Antibody substitutions at a helical site on a Sphingomonadaceae formate dehydrogenase

An aspartate on a target helix, contacted by both chains of the starting antibody Fv, marked this site on formate dehydrogenase from Sphingomonadaceae. All structures and binding effects described here, however plausible, were computed rather than measured.

Target sequence, possibly a single domain: MSDHAMMSTDERLAYMAEHILRNFATRGEDEAIEATAEHIGLYWDPSMKARATAMADEPGVPLSEAARAVFRRLGEEQPLT

Starting Fv: VH: QVQLQESGPGLVKPSETLSLTCTVSGFSVSRYNSHWVRQAPGKGLEWLGVITRKGQTLYNTPFTSRLTISVDTSKNQFSLKLSSVTAADTAVYYCARQYNPPFDHWGQGTLVTVSS VL: EIVLTQSPDFQSVTPKEKVTITCRASQSVLLVLHWYQQKPDQSPKLLIKHASILQSGIPSRFSGSGSGTDFTLTINSLEAEDAATYYCQQSYSKPWTFGQGTKLEIK

A model of the two together, with the target as the first chain:
């Protein structure tokens, strides 16, 4: 099946952020973005956080507006160590 | 248009407190992390510290006992106070905006000289 | 504290040549390394973020590469206006630190 094709790292990070956002969907958009960024800051490996923050500002990286907002919020608030 | 501008006295006596204000426009100081960086004449850049958009501060290790960074959201300003200054504190002082995460905008810098 | 060591400290170069400046970190900063240009009597200007991402408005002759501990800023065809001091900076771990700078002069 084509769904078994390997996802790139970027695609995987975007996918994971979307899933976490959906878990907070009942909070409203701004609060879901905040809660998702907080979750990522606490639980993702430093290399995943570093790549996610770069993705938010890299031209041509496909991200939903919500996932991009999450990754920008992460880069503004998160010490990466 | 995003702008940052440092202001304050250019001459400070040894043992006194250096006090600077950064006035920002084109964005709200409450939405971004705000930093101070300095540069001694002919030397490199030195990070001093940050105040986050949520009001938390963190200072570079040599400055933890002497440095205070604060924000006034009603004036769209943030400030630096450095106590007990010596000649080693003579530098150009910059304020800078953090944007994911490097400094995308800087003030023009203001020279502060510590001299008797 | 993470120390960033740039090389060379100083370089005099001819226009249109390729210039390479290196930055070595004392421990891994992953890709969280940025490059600034500072001309005399001016504030620094962001060139490259996240090791390799060109800042908006910066000419495409500038590029960055590397990850972990070894990073490179490249100017592919040097122009006279590129005479400046260049700094790397890590924002991986606080305190944030800068390299000591590399001064480029144009012959």
């Amino acid at each position: 099946m084509s769904d078994h094709a390997m996802m790139s790292t970027d695609e995987r990070l975007a996918y994971m952020a979307e899933h976490i956002l959906r878990n907070f969907a009942t909070r409203g958009e701004d609060e879901a973005i905040e809660a998702t960024a907080e979750h990522i800051g606490l639980y993702w490996d430093p290399s995943m956080k570093a790549r996610a923050t770069a993705m938010a500002d890299e031209p041509g990286v496909p991200l939903s507006e919500a996932a991009r907002a999450v990754f920008r919020r992460l880069g503004e608030e998160q010490p990466l160590t | 248009q995003v702008q940052l501008q440092e202001s304050g006295p250019g001459l400070v006596k040894p043992s006194e407190t250096l006090s600077l204000t950064c006035t920002v426009s084109g964005f709200s100081v409450s939405r971004y992390n705000s930093h101070w960086v300095r540069q001694a004449p002919g030397k490199g850049l030195e990070w001093l510290g940050v105040i986050t958009r949520k009001g938390q501060t963190l200072y570079n290790t040599p400055f933890t006992s002497r440095l205070t960074i604060s924000v006034d959201t009603s004036k769209n300003q943030f400030s630096l106070k450095l106590s007990s200054v010596t000649a080693a504190d003579t530098a150009v002082y910059y304020c800078a905006r953090q944007y994911n995460p490097p400094f995308d905008h800087w003030g023009q810098g203001t020279l502060v000289t510590v001299s008797s | 504290e993470i120390v960033l060591t740039q090389s060379p400290d100083f370089q005099s170069v001819t226009p249109k040549e390729k210039v390479t400046i290196t930055c070595r970190a004392s421990q891994s900063v992953l890709l969280v390394l940025h490059w600034y240009q500072q001309k005399p009597d001016q504030s620094p200007k962001l060139l490259i973020k996240h090791a390799s991402i060109l800042q908006s408005g910066i000419p495409s002759r500038f590029s960055g590469s590397g990850s972990g501990t070894d990073f490179t800023l490249t100017i592919n065809s040097l122009e006279a206006e590129d005479a400046a001091t260049y700094y790397c900076q890590q924002s991986y771990s606080k305190p944030w630190t800068f390299g000591q700078g590399t001064k480029l002069e144009i012959k």

Numbering ran sequentially along each chain and followed no antibody scheme. The aspartate, target D57, formed a salt bridge with light-chain K49 and a hydrogen bond with heavy-chain N100. Light-chain loops covered the target from P46 to E58 and touched L80 and T81. Heavy-chain R53 and K54 paired with target glutamates, while heavy-chain N33, Q98 and Y99 made hydrogen bonds along the target helix from R72 to E76.

In step 1, heavy-chain R53->Y ranked worse than the starting design. The arginine had formed salt bridges with target E34 and E77, despite lying near the positive target R73. Tyrosine hydrogen-bonded to the same glutamates, and the heavy chain gained packing on target L80, but this apparently did not make up for the lost charge pairing.

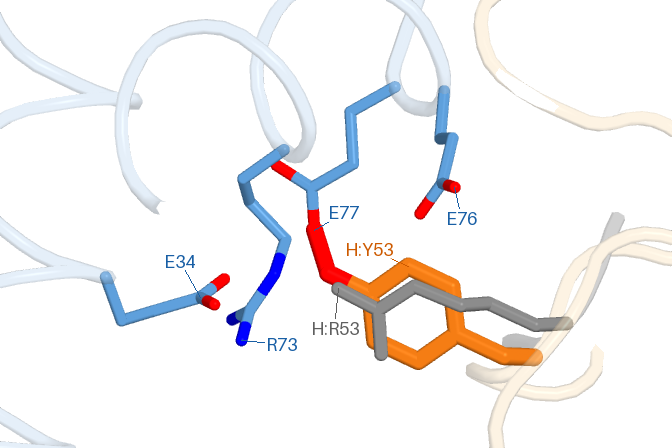
Heavy-chain R53->Y, with the old side chain in gray, the new one in orange and target E34, R73, E76 and E77 in blue. Dashes in these pictures mark polar contacts in a single prediction; some don't hold up in repeat predictions, and the text doesn't count them.

Light-chain L30->D, in step 2, was predicted to be very harmful. Leucine had rested against target P46, S47 and A50, and with aspartate the complex could not be modelled reliably. The cost of burying a charge on this largely nonpolar patch was a likely cause.

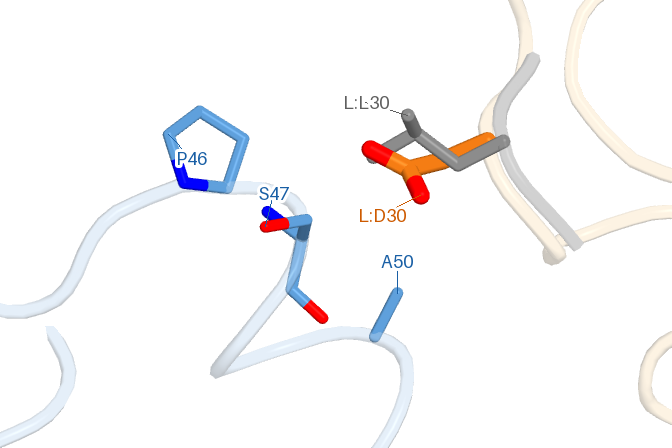
Light-chain L30->D beside target P46, S47 and A50.

Step 3 combined heavy-chain Q98->Y with light-chain I53->N and ranked worse. Tyrosine traded the glutamine's hydrogen bond to the target G75 backbone for packing on E76, while asparagine only grazed target A54 and E58, where isoleucine had packed. Heavy-chain N100 also lost its hold on target D57. Either substitution could have been responsible.

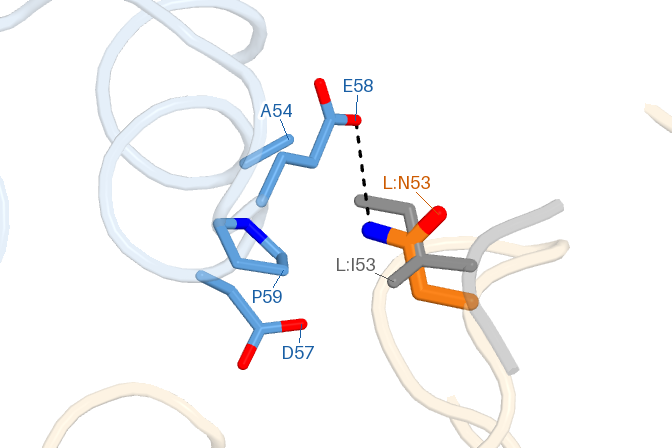
Light-chain I53->N with target A54, D57, E58 and P59.

With light-chain S52->Y in step 4, the Fv was predicted to bind more tightly and became the running best. Serine had made no lasting contact, whereas tyrosine hydrogen-bonded to target R51 and E58 and lay against E58. Its longer reach seemed to outweigh the loss of packing between light-chain L31 and target R51.

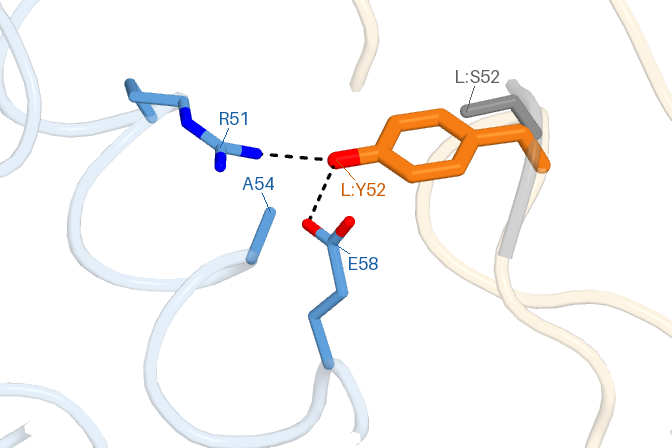
Light-chain S52->Y with target R51, A54 and E58.

Heavy-chain R53->K and N100->Y, made together in step 5, ranked far worse than the running best. No dependable binding pose emerged. Lysine kept the charge but may have fallen short of target E34 and E77, and tyrosine may have been too bulky where asparagine had bonded to target D57 and the T53 backbone. The effects could not be separated.

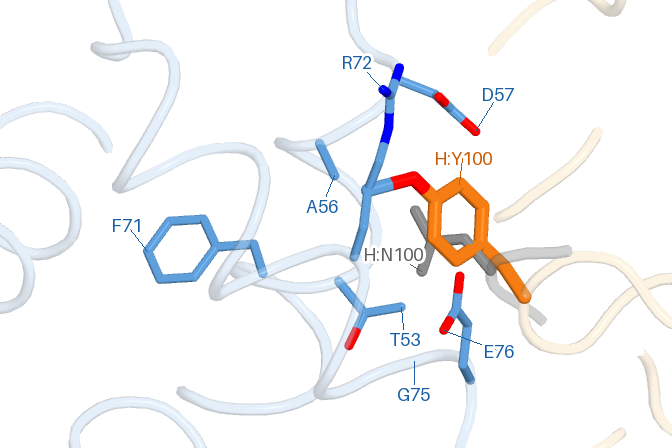
Heavy-chain N100->Y among target T53, D57, R72 and their neighbours.

Step 6 paired light-chain L31->D with light-chain H50->A and was predicted to be very harmful. Leucine had lightly touched target A50 and A54, and histidine had packed against target T53 and A54. The variant could not be placed with confidence, so a charge beside the alanines and the missing ring both remained possible explanations.

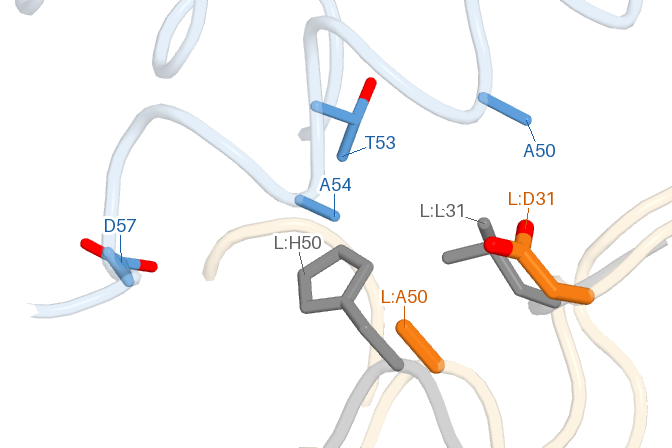
Light-chain L31->D and H50->A with target A50, T53, A54 and D57.

In step 7, heavy-chain R53->Y with light-chain Y92->Q was predicted to bind more weakly. Hydrogen bonds again replaced the salt bridges to target E34 and E77, and glutamine gave up the packing that light-chain Y92 had made on target L80 and T81. The heavy-chain substitution had been harmful alone, which left the glutamine's share uncertain.

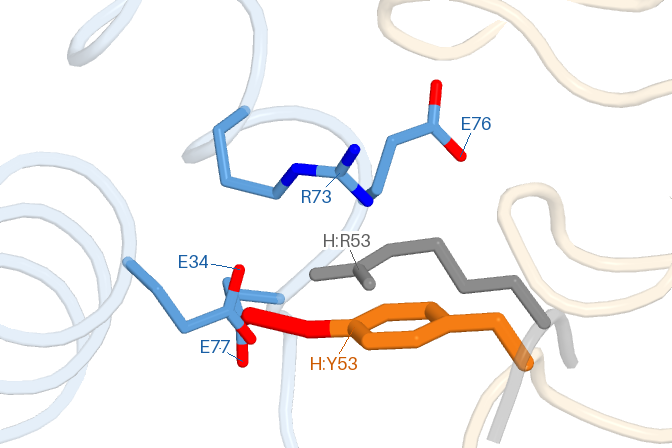
Heavy-chain R53->Y facing target E34, R73, E76 and E77.

Step 8 introduced light-chain L30->Y and K94->N, which together ranked better and were carried forward. Tyrosine lay on target P46 and S47, where leucine had covered P46 and A50. Asparagine, replacing a lysine with no stable contact, packed against target P79 and hydrogen-bonded to its backbone, and light-chain W96 also reached that proline. Some packing on target L80 and T81 was lost. Neither substitution could be credited alone.

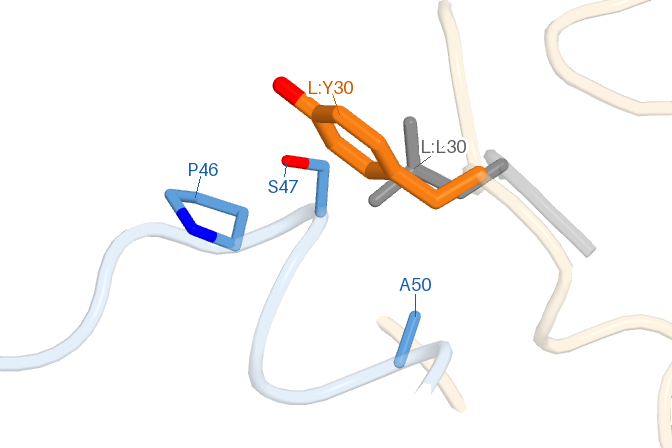
Light-chain L30->Y beside target P46, S47 and A50.

Heavy-chain Q98->L was predicted to be harmful in step 9. Like tyrosine before it, leucine packed against target E76 but had no hydrogen bond to the G75 backbone, and light-chain N94 lost its bond to target P79. An amide appeared to suit this stretch of backbone better than a hydrophobic group did.

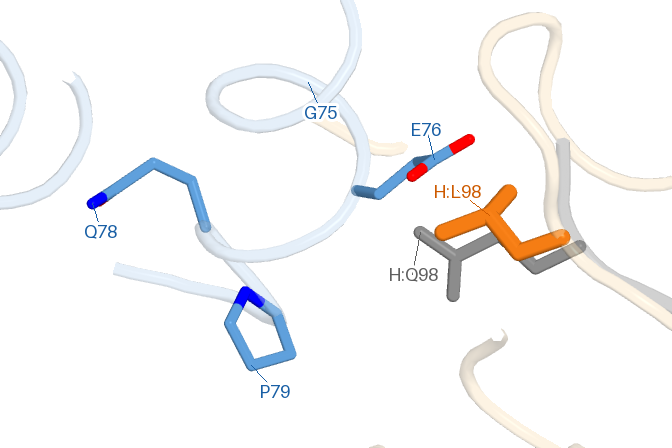
Heavy-chain Q98->L with target G75, E76, Q78 and P79.

In step 10, light-chain H50->F ranked worse. Both rings sat against target T53 and A54, so the contacts did not explain the difference. Histidine's smaller size or its polarity may have mattered.

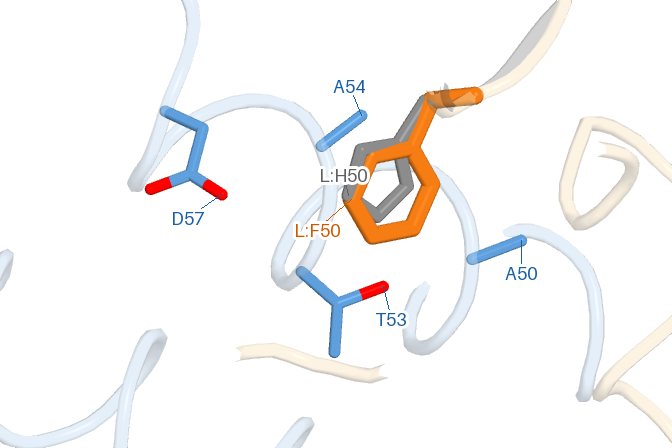
Light-chain H50->F with target A50, T53, A54 and D57.

Light-chain V32->I, in step 11, was predicted to be harmless but brought no gain and was not kept. Either side chain packed against target A50, and the extra carbon found no new partner.

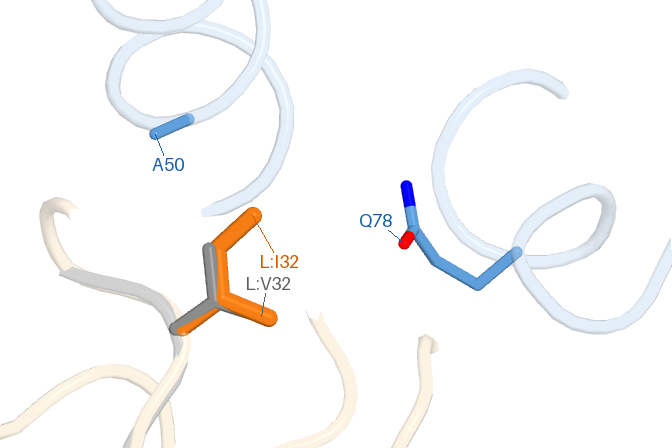
Light-chain V32->I near target A50 and Q78.

The Fv of step 12, carrying heavy-chain P101->G and light-chain Y52->R, was predicted to bind more weakly. Glycine, like proline, only brushed target G75. Arginine made no persistent contact, forfeiting the tyrosine's hydrogen bonds to target R51 and E58. That loss was a plausible cause, although glycine could also have loosened the heavy-chain loop.

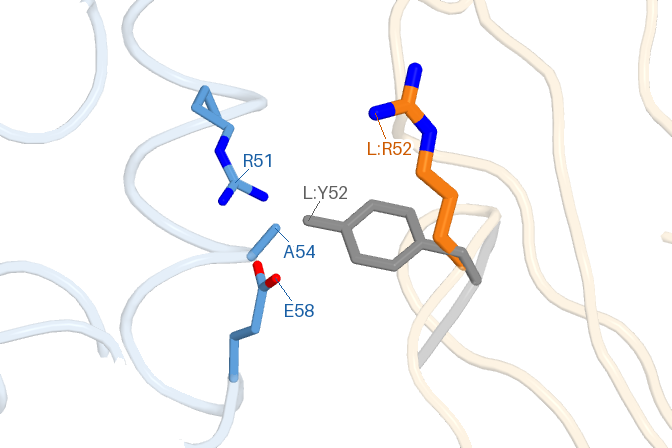
Light-chain Y52->R with target R51, A54 and E58.

Step 13 joined heavy-chain T57->F to light-chain I53->H and ranked far worse. The heavy-chain position stayed out of steady contact. Histidine kept the isoleucine's packing on target D57 and E58 but not on A54, and packing was also lost between heavy-chain N100 and target D57 and between light-chain L31 and target A50. A poorer fit along the helix seemed likely, though neither substitution was tested alone.

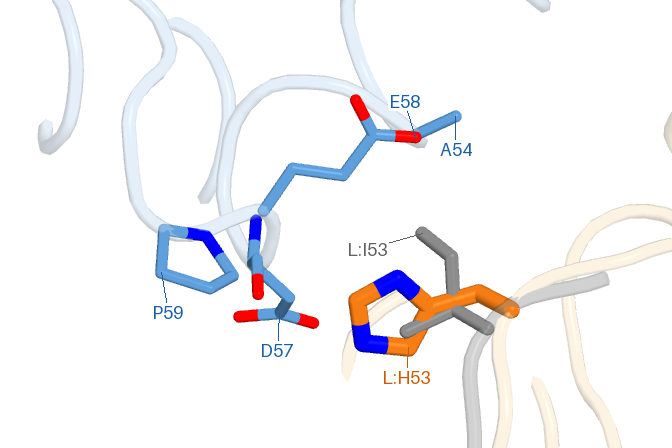
Light-chain I53->H with target A54, D57, E58 and P59.

Light-chain Y30->A was predicted to be very harmful in step 14. Alanine lost the ring's packing on target P46 and S47 and scarcely reached A50. Light-chain L31 and I53 and heavy-chain N100 also lost contacts, suggesting that a large side chain here helped seat the wider interface.

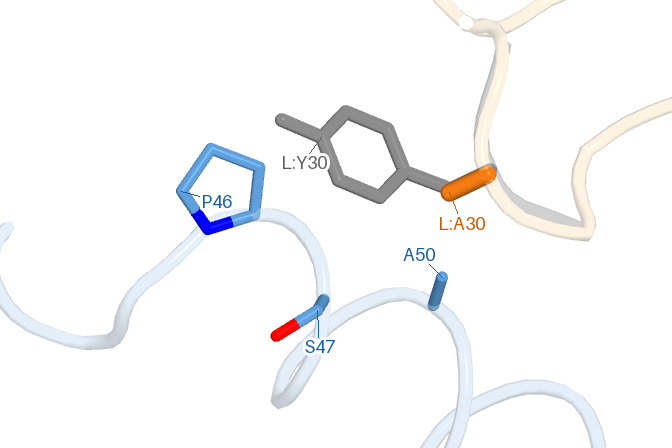
Light-chain Y30->A beside target P46, S47 and A50.

In step 15, heavy-chain P101->M was predicted to be helpful and joined the running best. Where proline had only grazed target G75, methionine packed against target T53, G75 and P79, its flexible side chain probably filling space between the helices and the terminal loop. Light-chain N94 gained a hydrogen bond to the target L80 backbone, although heavy-chain N100 stopped packing on target R72.

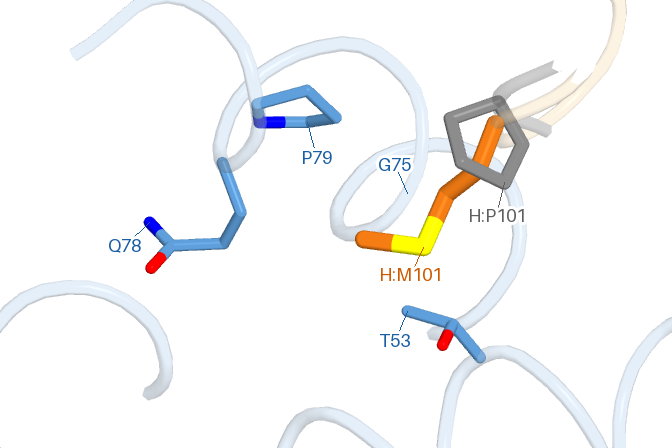
Heavy-chain P101->M among target T53, G75, Q78 and P79.

With heavy-chain N100->R in step 16, the Fv was predicted to bind far more weakly. Arginine formed a salt bridge with target D57 but gave up hydrogen bonds to target T53 and E76 and brought its charge close to target R72. Heavy-chain Y99 lost its bond to that residue, and heavy-chain contacts shifted from target L80 to Q78 and P79. Bulk and repulsion probably cost more than the salt bridge returned.

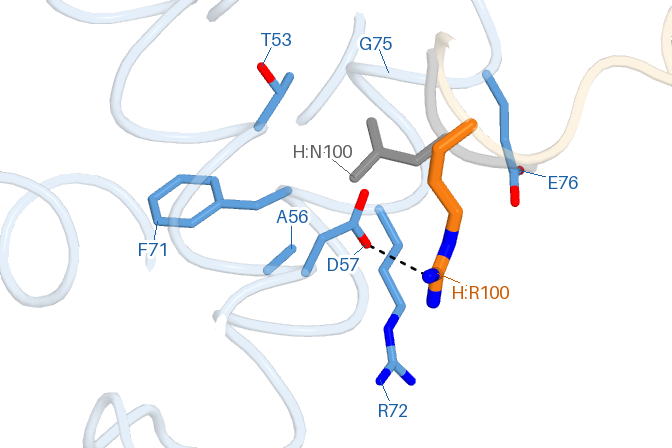
Heavy-chain N100->R among target T53, D57, R72 and their neighbours.

Heavy-chain R31->S ranked about level with the running best in step 17 and was not retained. Neither side chain engaged the target steadily, consistent with a position outside the interface.

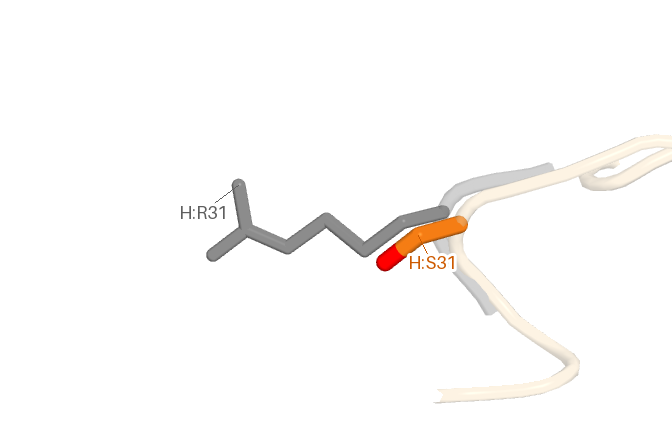
Heavy-chain R31->S, with no target residue near enough to be drawn.

In step 18, heavy-chain R31->K with light-chain Y92->M was predicted to be harmless, and the running best stood. Lysine likewise found no partner. Light-chain Y92 by then only skimmed target P46 and P79, and methionine did the same.

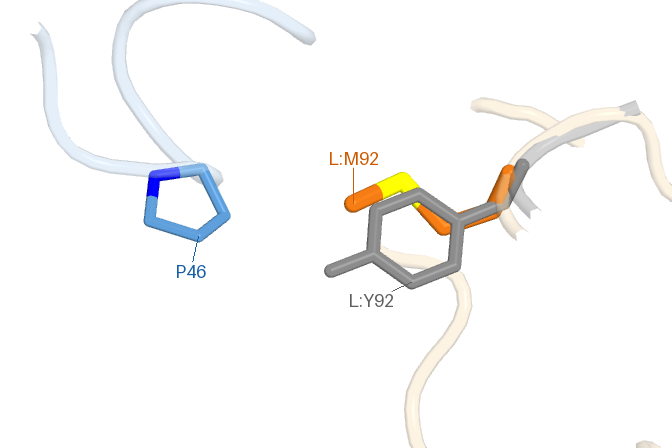
Light-chain Y92->M near target P46.

The overall best design came from step 15 and carried light-chain L30->Y, S52->Y and K94->N with heavy-chain P101->M. It ranked far better than the start, and its interface was predicted with confidence.

Final Fv: VH: QVQLQESGPGLVKPSETLSLTCTVSGFSVSRYNSHWVRQAPGKGLEWLGVITRKGQTLYNTPFTSRLTISVDTSKNQFSLKLSSVTAADTAVYYCARQYNMPFDHWGQGTLVTVSS VL: EIVLTQSPDFQSVTPKEKVTITCRASQSVYLVLHWYQQKPDQSPKLLIKHAYILQSGIPSRFSGSGSGTDFTLTINSLEAEDAATYYCQQSYSNPWTFGQGTKLEIK

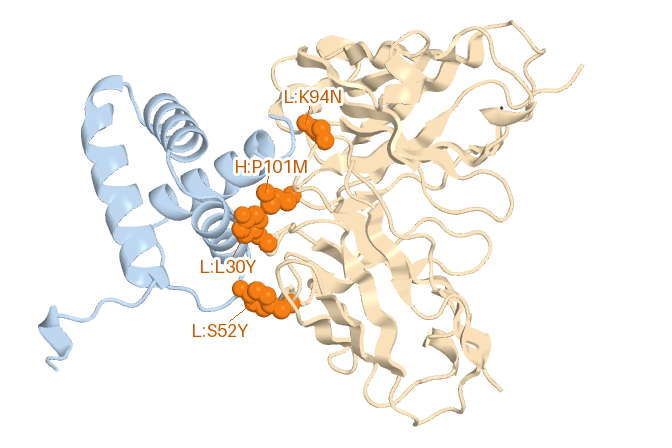
The whole final complex, with the target in pale blue, the Fv in pale orange and the substituted side chains as orange spheres.

Along the target surface from P46 to E58, the predictions favored a large, uncharged side chain at light-chain 30, histidine over phenylalanine at light-chain 50, and a tyrosine at light-chain 52 able to reach target R51 and E58. Aliphatic residues at light-chain 31 and 53 also seemed preferred, though both were changed only in paired substitutions. Toward the target's terminal loop, the predictions favored methionine at heavy-chain 101 and, less certainly, a backbone-binding asparagine at light-chain 94. The favored polar contacts came from arginine at heavy-chain 53 against target E34 and E77, asparagine at heavy-chain 100 against target T53 and D57, and glutamine at heavy-chain 98, although its bond to target G75 was absent from the final model.

Heavy-chain 31 and light-chain 32 tolerated the substitutions tried, and light-chain 92 tolerated methionine. The predictions argued against an acidic or very small residue at light-chain 30, loss of the positive charge at heavy-chain 53, and bulky or hydrophobic replacements for the amides at heavy-chain 98 and 100, even where these offered new packing or a salt bridge.